# Mutating a nanobody against a phospholipase D-like protein

The target is a phospholipase D-like domain-containing protein from Bacteroidales.

Target sequence: MYKRRLKGYASVGYKIQQSDSKDLFGVGQSAIFTGKNYQDSFFADLLNASKSIIISATKLWFAKRVPILELLAELSARGVEVIVFTRQLSDKDKMLLSGVQVNVKEKLSLHASIIDKSVVWYGSVNYLGYNAEDNHTMRIMESSIAEEVIEILYE

Starting nanobody (VHH), numbered sequentially along the chain: QVQLQESGGGSVQAGGSLRLSCVASGSSFIDSMMDWYRQAPGKQRELVAGIFPTGFAGYGDFVKGRFTISRDNAKNTVYLQMDSLKPEDTAVYYCAAVEYGDDGSEYEYWGHGTQVTVSS

All structures and effects of mutations described here come from computation, and none has been measured experimentally.

## Design 1: Y100->F

The first mutation removes the hydroxyl from Y100 in the binder's CDR3. The starting design cannot be placed reliably on the target, so the tyrosine has no contacts to describe. The mutation is expected to enhance affinity and is carried forward. F100 lies against target W61 and A63, a nonpolar patch that probably suits a bare ring better than a hydroxyl needing a hydrogen-bond partner.

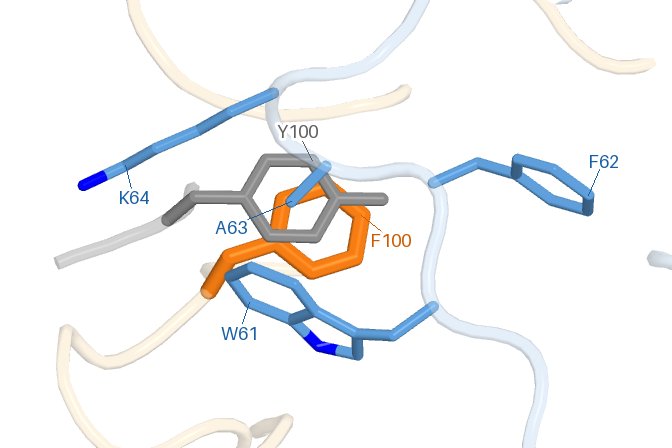
Y100->F, with the old side chain in gray, the new one in orange, and target W61, F62, A63 and K64 in blue. Only one of the repeated predictions is pictured each time, with dashes for its possible hydrogen bonds; the text follows the consensus of the predictions, so the two can differ.

## Design 2: G101->F

Next door in CDR3, G101 only grazes target W61. With phenylalanine here, the design is a far better predicted binder and becomes the best design so far. F101 rests on target K3 and R5. Binder D31 now meets target K7 and hydrogen bonds to the G8 backbone, and binder T54 reaches target Y9, while binder D102 gives up a salt bridge to target K64. The ring probably uses the hydrocarbon stems of the basic side chains, and replacing glycine may also steady the loop.

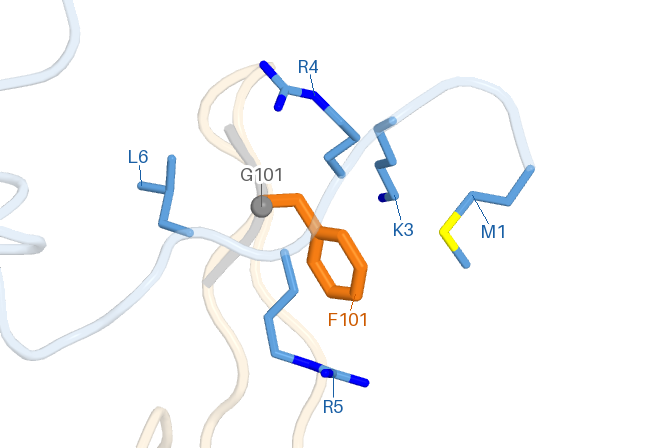
G101->F near target K3, R4, R5 and L6, with the old binder overlaid on the new pose.

## Design 3: F100->R/F101->L

Binder F100 contacts target L6, W61 and A63 and shares a backbone hydrogen bond with L6, while F101 covers target K3 and R5. Replacing both rings is expected to reduce affinity greatly. R100 keeps only W61, which L101 merely brushes. The pose shifts, with binder D31 leaving target K7 and G8 for a salt bridge to K64. The rings seem to hold the loop in register, though their separate roles cannot be read from this pair.

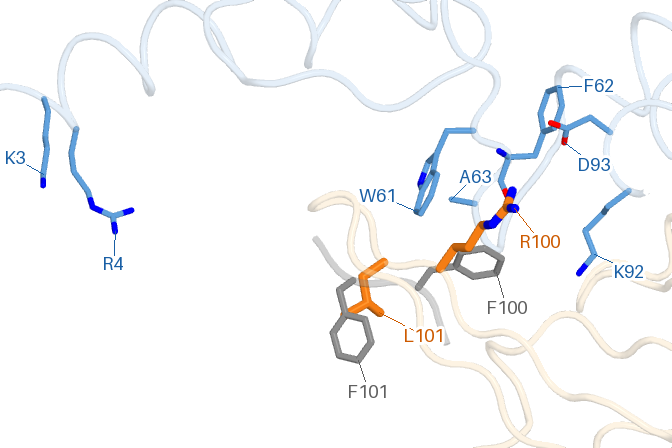
F100->R/F101->L among target K3, R4, W61, F62 and A63.

## Design 4: T54->S

In the binder's CDR2, T54 leans on target Y9, and serine trims away its methyl group. The result is inferior by the score. S54 hardly reaches target V66 and E70, binder D31 loses target K7 and G8, and binder E99 comes off target R5. Threonine's branched shape may help seat CDR2 and, through it, the other loops.

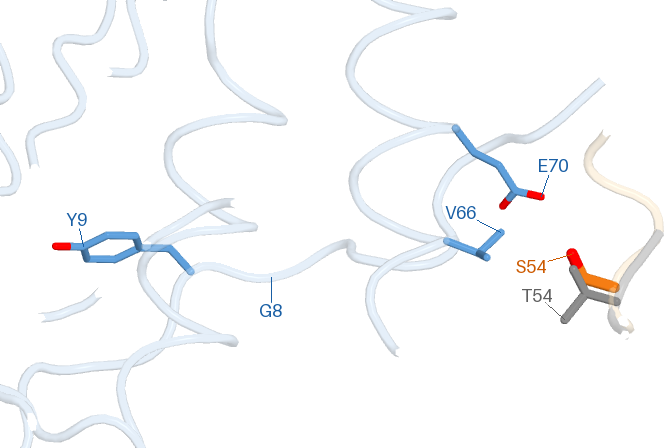
T54->S beside target G8, Y9, V66 and E70.

## Design 5: F100->Y/D103->N

This design restores the hydroxyl to binder F100, which sits on target L6, W61 and A63, and neutralizes binder D103, which touches target K3. By the model, it is much less likely to bind. Y100 retains W61 and A63 but loses L6 and the backbone hydrogen bond, and N103 only skims target Y130. Binder D31 again leaves target K7 and G8. This agrees with the earlier preference for phenylalanine, but removing a negative charge beside K3 could also matter.

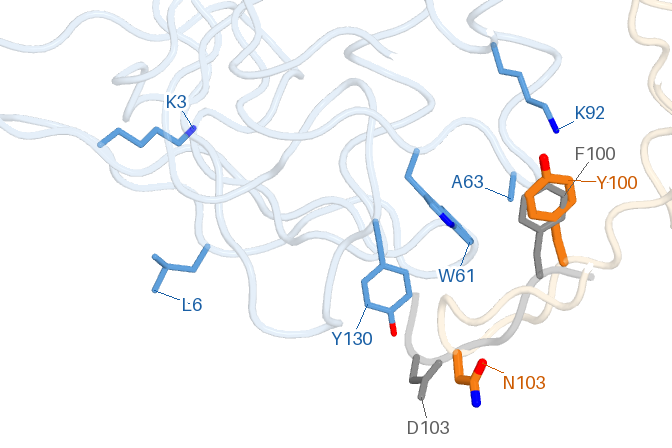
F100->Y/D103->N with target K3, L6, W61, A63 and Y130.

## Design 6: G58->V

Binder G58, in CDR2, makes marginal contact with target M95. The valine version is expected to be a much weaker binder, and it has no dependable placement on the target. No contacts are available to explain this. A branched side chain may not fit, or the backbone may need glycine's freedom.

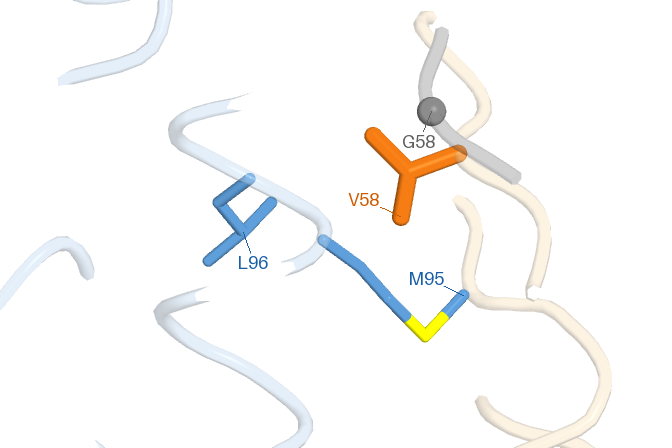
G58->V next to target M95 and L96.

## Design 7: F100->W

Tryptophan enlarges the binder ring that sits among target L6, W61 and A63. This makes a far poorer predicted binder. Like tyrosine, W100 keeps W61 and A63 but loses both the packing and the backbone hydrogen bond with L6. Binder F52 gains target L69, while binder D31 loses its bond to target G8. Of the residues tried at position 100, apparently only phenylalanine has the size and nonpolar edge to let the two backbones pair.

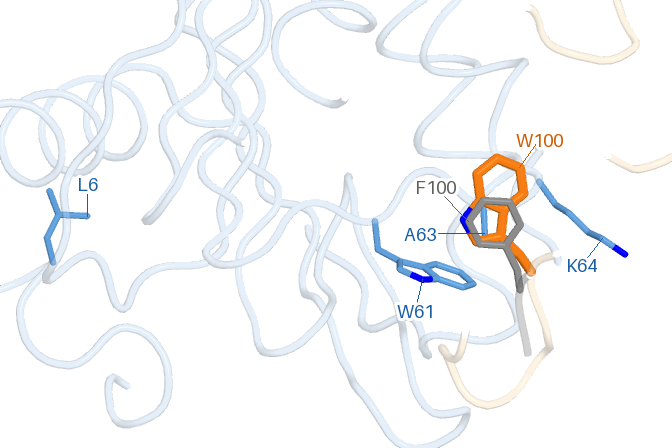
F100->W amid target L6, W61, A63 and K64.

## Design 8: D31->E/G50->N

In the binder's CDR1, D31 lies against target K7 and hydrogen bonds to the G8 backbone, while G50 in CDR2 scarcely meets target M95. Enlarging both is expected to reduce affinity sharply, and the model finds no convincing complex. Glutamate may overshoot the backbone bond, or asparagine may crowd position 50, but either explanation is a guess.

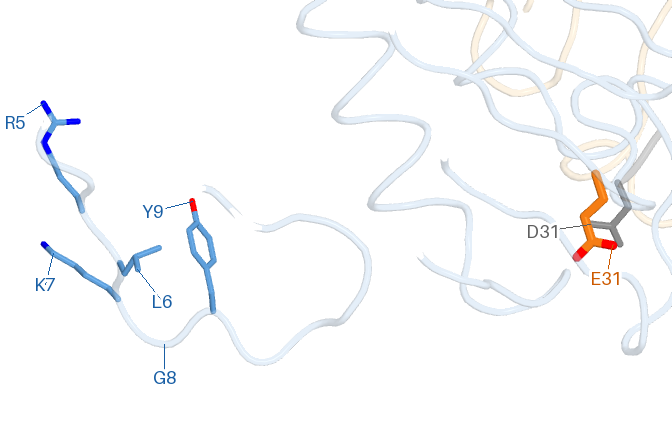
D31->E alongside target R5 through Y9.

## Design 9: P53->Y

Binder P53, in CDR2, nestles against target G8 and Y9, and its backbone hydrogen bonds to Y9. Tyrosine in its place is far inferior by the score. Y53 finds no lasting partner, binder D31 and T54 lose their hold on target K7 through Y9, and binder D102 returns to target K64. Proline's compact, rigid ring probably shapes a turn that fits this stretch closely.

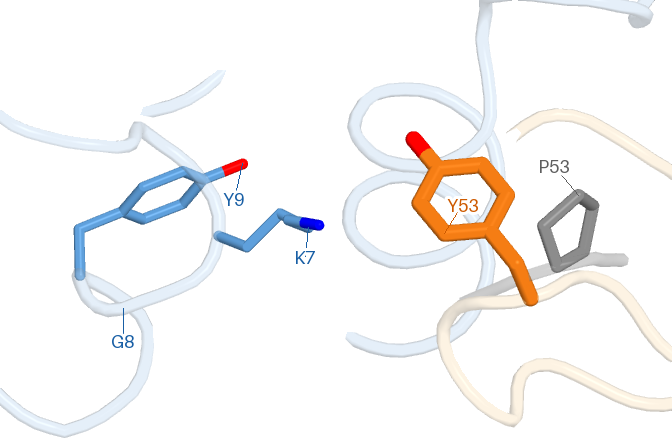
P53->Y near target K7, G8 and Y9.

## Design 10: D31->W/F56->I

Binder D31, the partner of target K7 and G8, becomes tryptophan. Isoleucine replaces binder F56, a CDR2 ring spanning target V66, L69, E70 and L96. The model rates this design much less likely to bind and cannot settle on a pose. Added bulk against the target backbone and poorer coverage of a largely hydrophobic helical patch are both plausible causes.

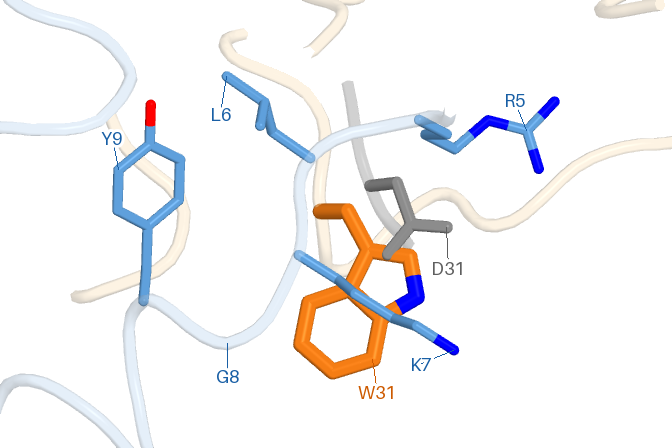
D31->W beside target R5 through Y9.

## Design 11: G50->A/Y59->H

Binder G50 and Y59, both in CDR2, make only glancing contact with target M95. The mutated design is expected to be a stronger binder, so this pair joins F100 and F101 in the best design so far. A50 just reaches target K92, and H59 stays at the fringe of M95. Binder L47 loses target D91, and binder T54 loses target Y9, so neither contact seems essential. The contacts do not explain the gain. Alanine might stabilize the strand, but neither mutation is tested alone.

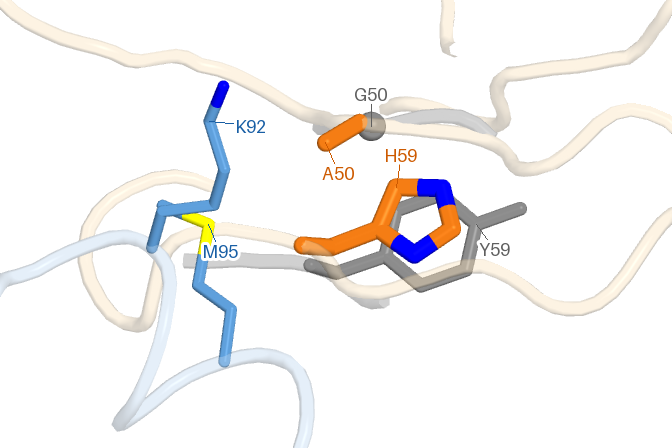
G50->A/Y59->H with target K92 and M95.

## Design 12: D102->N/E106->T

Binder D102 now holds target R4 through packing, a salt bridge and hydrogen bonds to its backbone, and its own backbone also bonds to target Y130. Further along CDR3, E106 packs against and hydrogen bonds to target W61. Replacing both acids gives a much poorer predicted binder. N102 keeps only the Y130 bond, and T106 is almost out of reach of W61. The loss likely reflects missing charge beside a basic segment, shorter reach toward the tryptophan, or both.

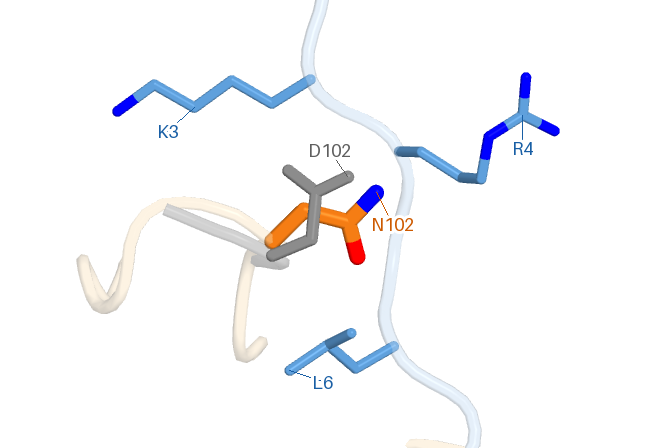
D102->N near target K3, R4 and L6.

## Design 13: D102->G

Here binder D102 changes alone, losing the side chain that pairs with target R4. Affinity is expected to fall steeply. The backbone bond to target Y130 survives, but all the R4 contacts disappear, and binder F100 stops packing against target L6. Since asparagine also fails to hold R4, the carboxylate itself probably pins this part of CDR3.

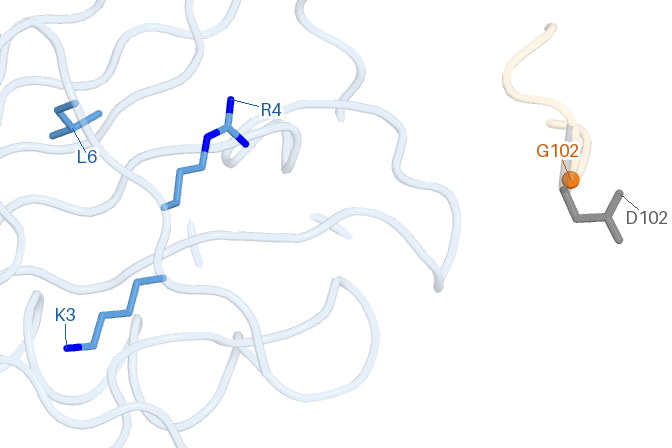
D102->G beside target K3, R4 and L6.

## Design 14: T54->V/D103->I

In the best design so far, binder T54 rests on target V66, and binder D103 on target K3. With both made hydrophobic, the design is far inferior by the score. V54 still meets V66, but I103 leaves K3 and only brushes target Y130. The pose shifts, costing binder F100 and D102 their packing on target L6 and R4, and binder E106 its hydrogen bond to target W61. These CDR3 losses cast suspicion on D103->I, although no design isolates it.

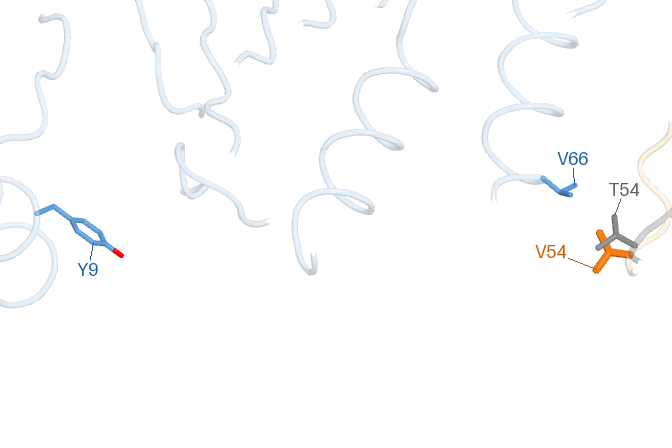
T54->V with target Y9 and V66.

## Design 15: H59->L

Binder H59, at the edge of target M95, becomes leucine. Predicted affinity is about the same, and histidine is kept. L59 makes equally faint contact with M95, suggesting that this position contributes little directly.

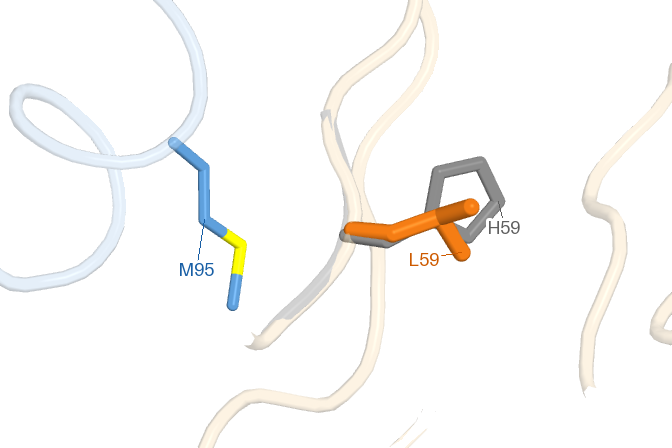
H59->L next to target M95.

## The design with G50->A/Y59->H/Y100->F/G101->F

The best design overall is design 11, a far better predicted binder than the start, with a confidently modelled interface.

Final sequence: QVQLQESGGGSVQAGGSLRLSCVASGSSFIDSMMDWYRQAPGKQRELVAAIFPTGFAGHGDFVKGRFTISRDNAKNTVYLQMDSLKPEDTAVYYCAAVEFFDDGSEYEYWGHGTQVTVSS

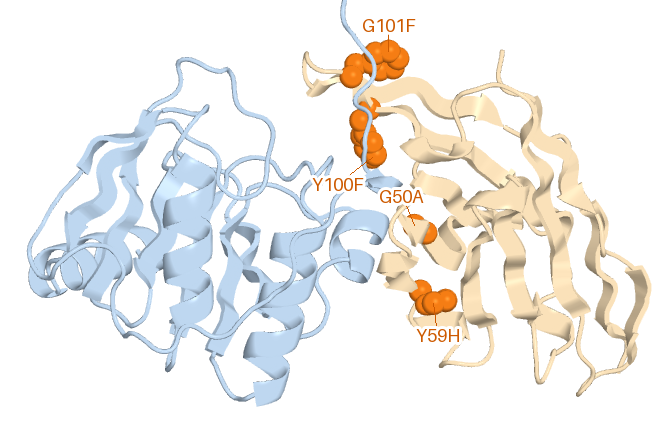
The whole complex, with the target in pale blue, the binder in pale orange, and the G50->A/Y59->H/Y100->F/G101->F side chains as orange spheres.

The predictions favor a CDR3 that pairs backbone to backbone with the target's basic K3 to L6 segment and offers it both rings and acids. Binder F100 bridges target L6, Y9, W61 and A63, binder F101 covers target K3 through R5, and binder D102 forms a salt bridge with target R4. Around them, binder E99, D103 and E106 engage target R5, K3 and W61, respectively.

Outside CDR3, the modelled interface uses a short acid at binder position 31 against target K7 and G8, a compact P53 and T54 turn, and the F52 and F56 rings over target V66 and L96. Binder D35 adds a salt bridge to target K92. Of these, only P53 and T54 are tested singly.

The predictions disfavor a larger or more polar residue at binder position 100, loss of CDR3 acids (most clearly D102), tyrosine at 53, serine at 54 and valine at 58. Position 50 accommodates a small alanine, while position 59 accepts histidine and leucine about equally.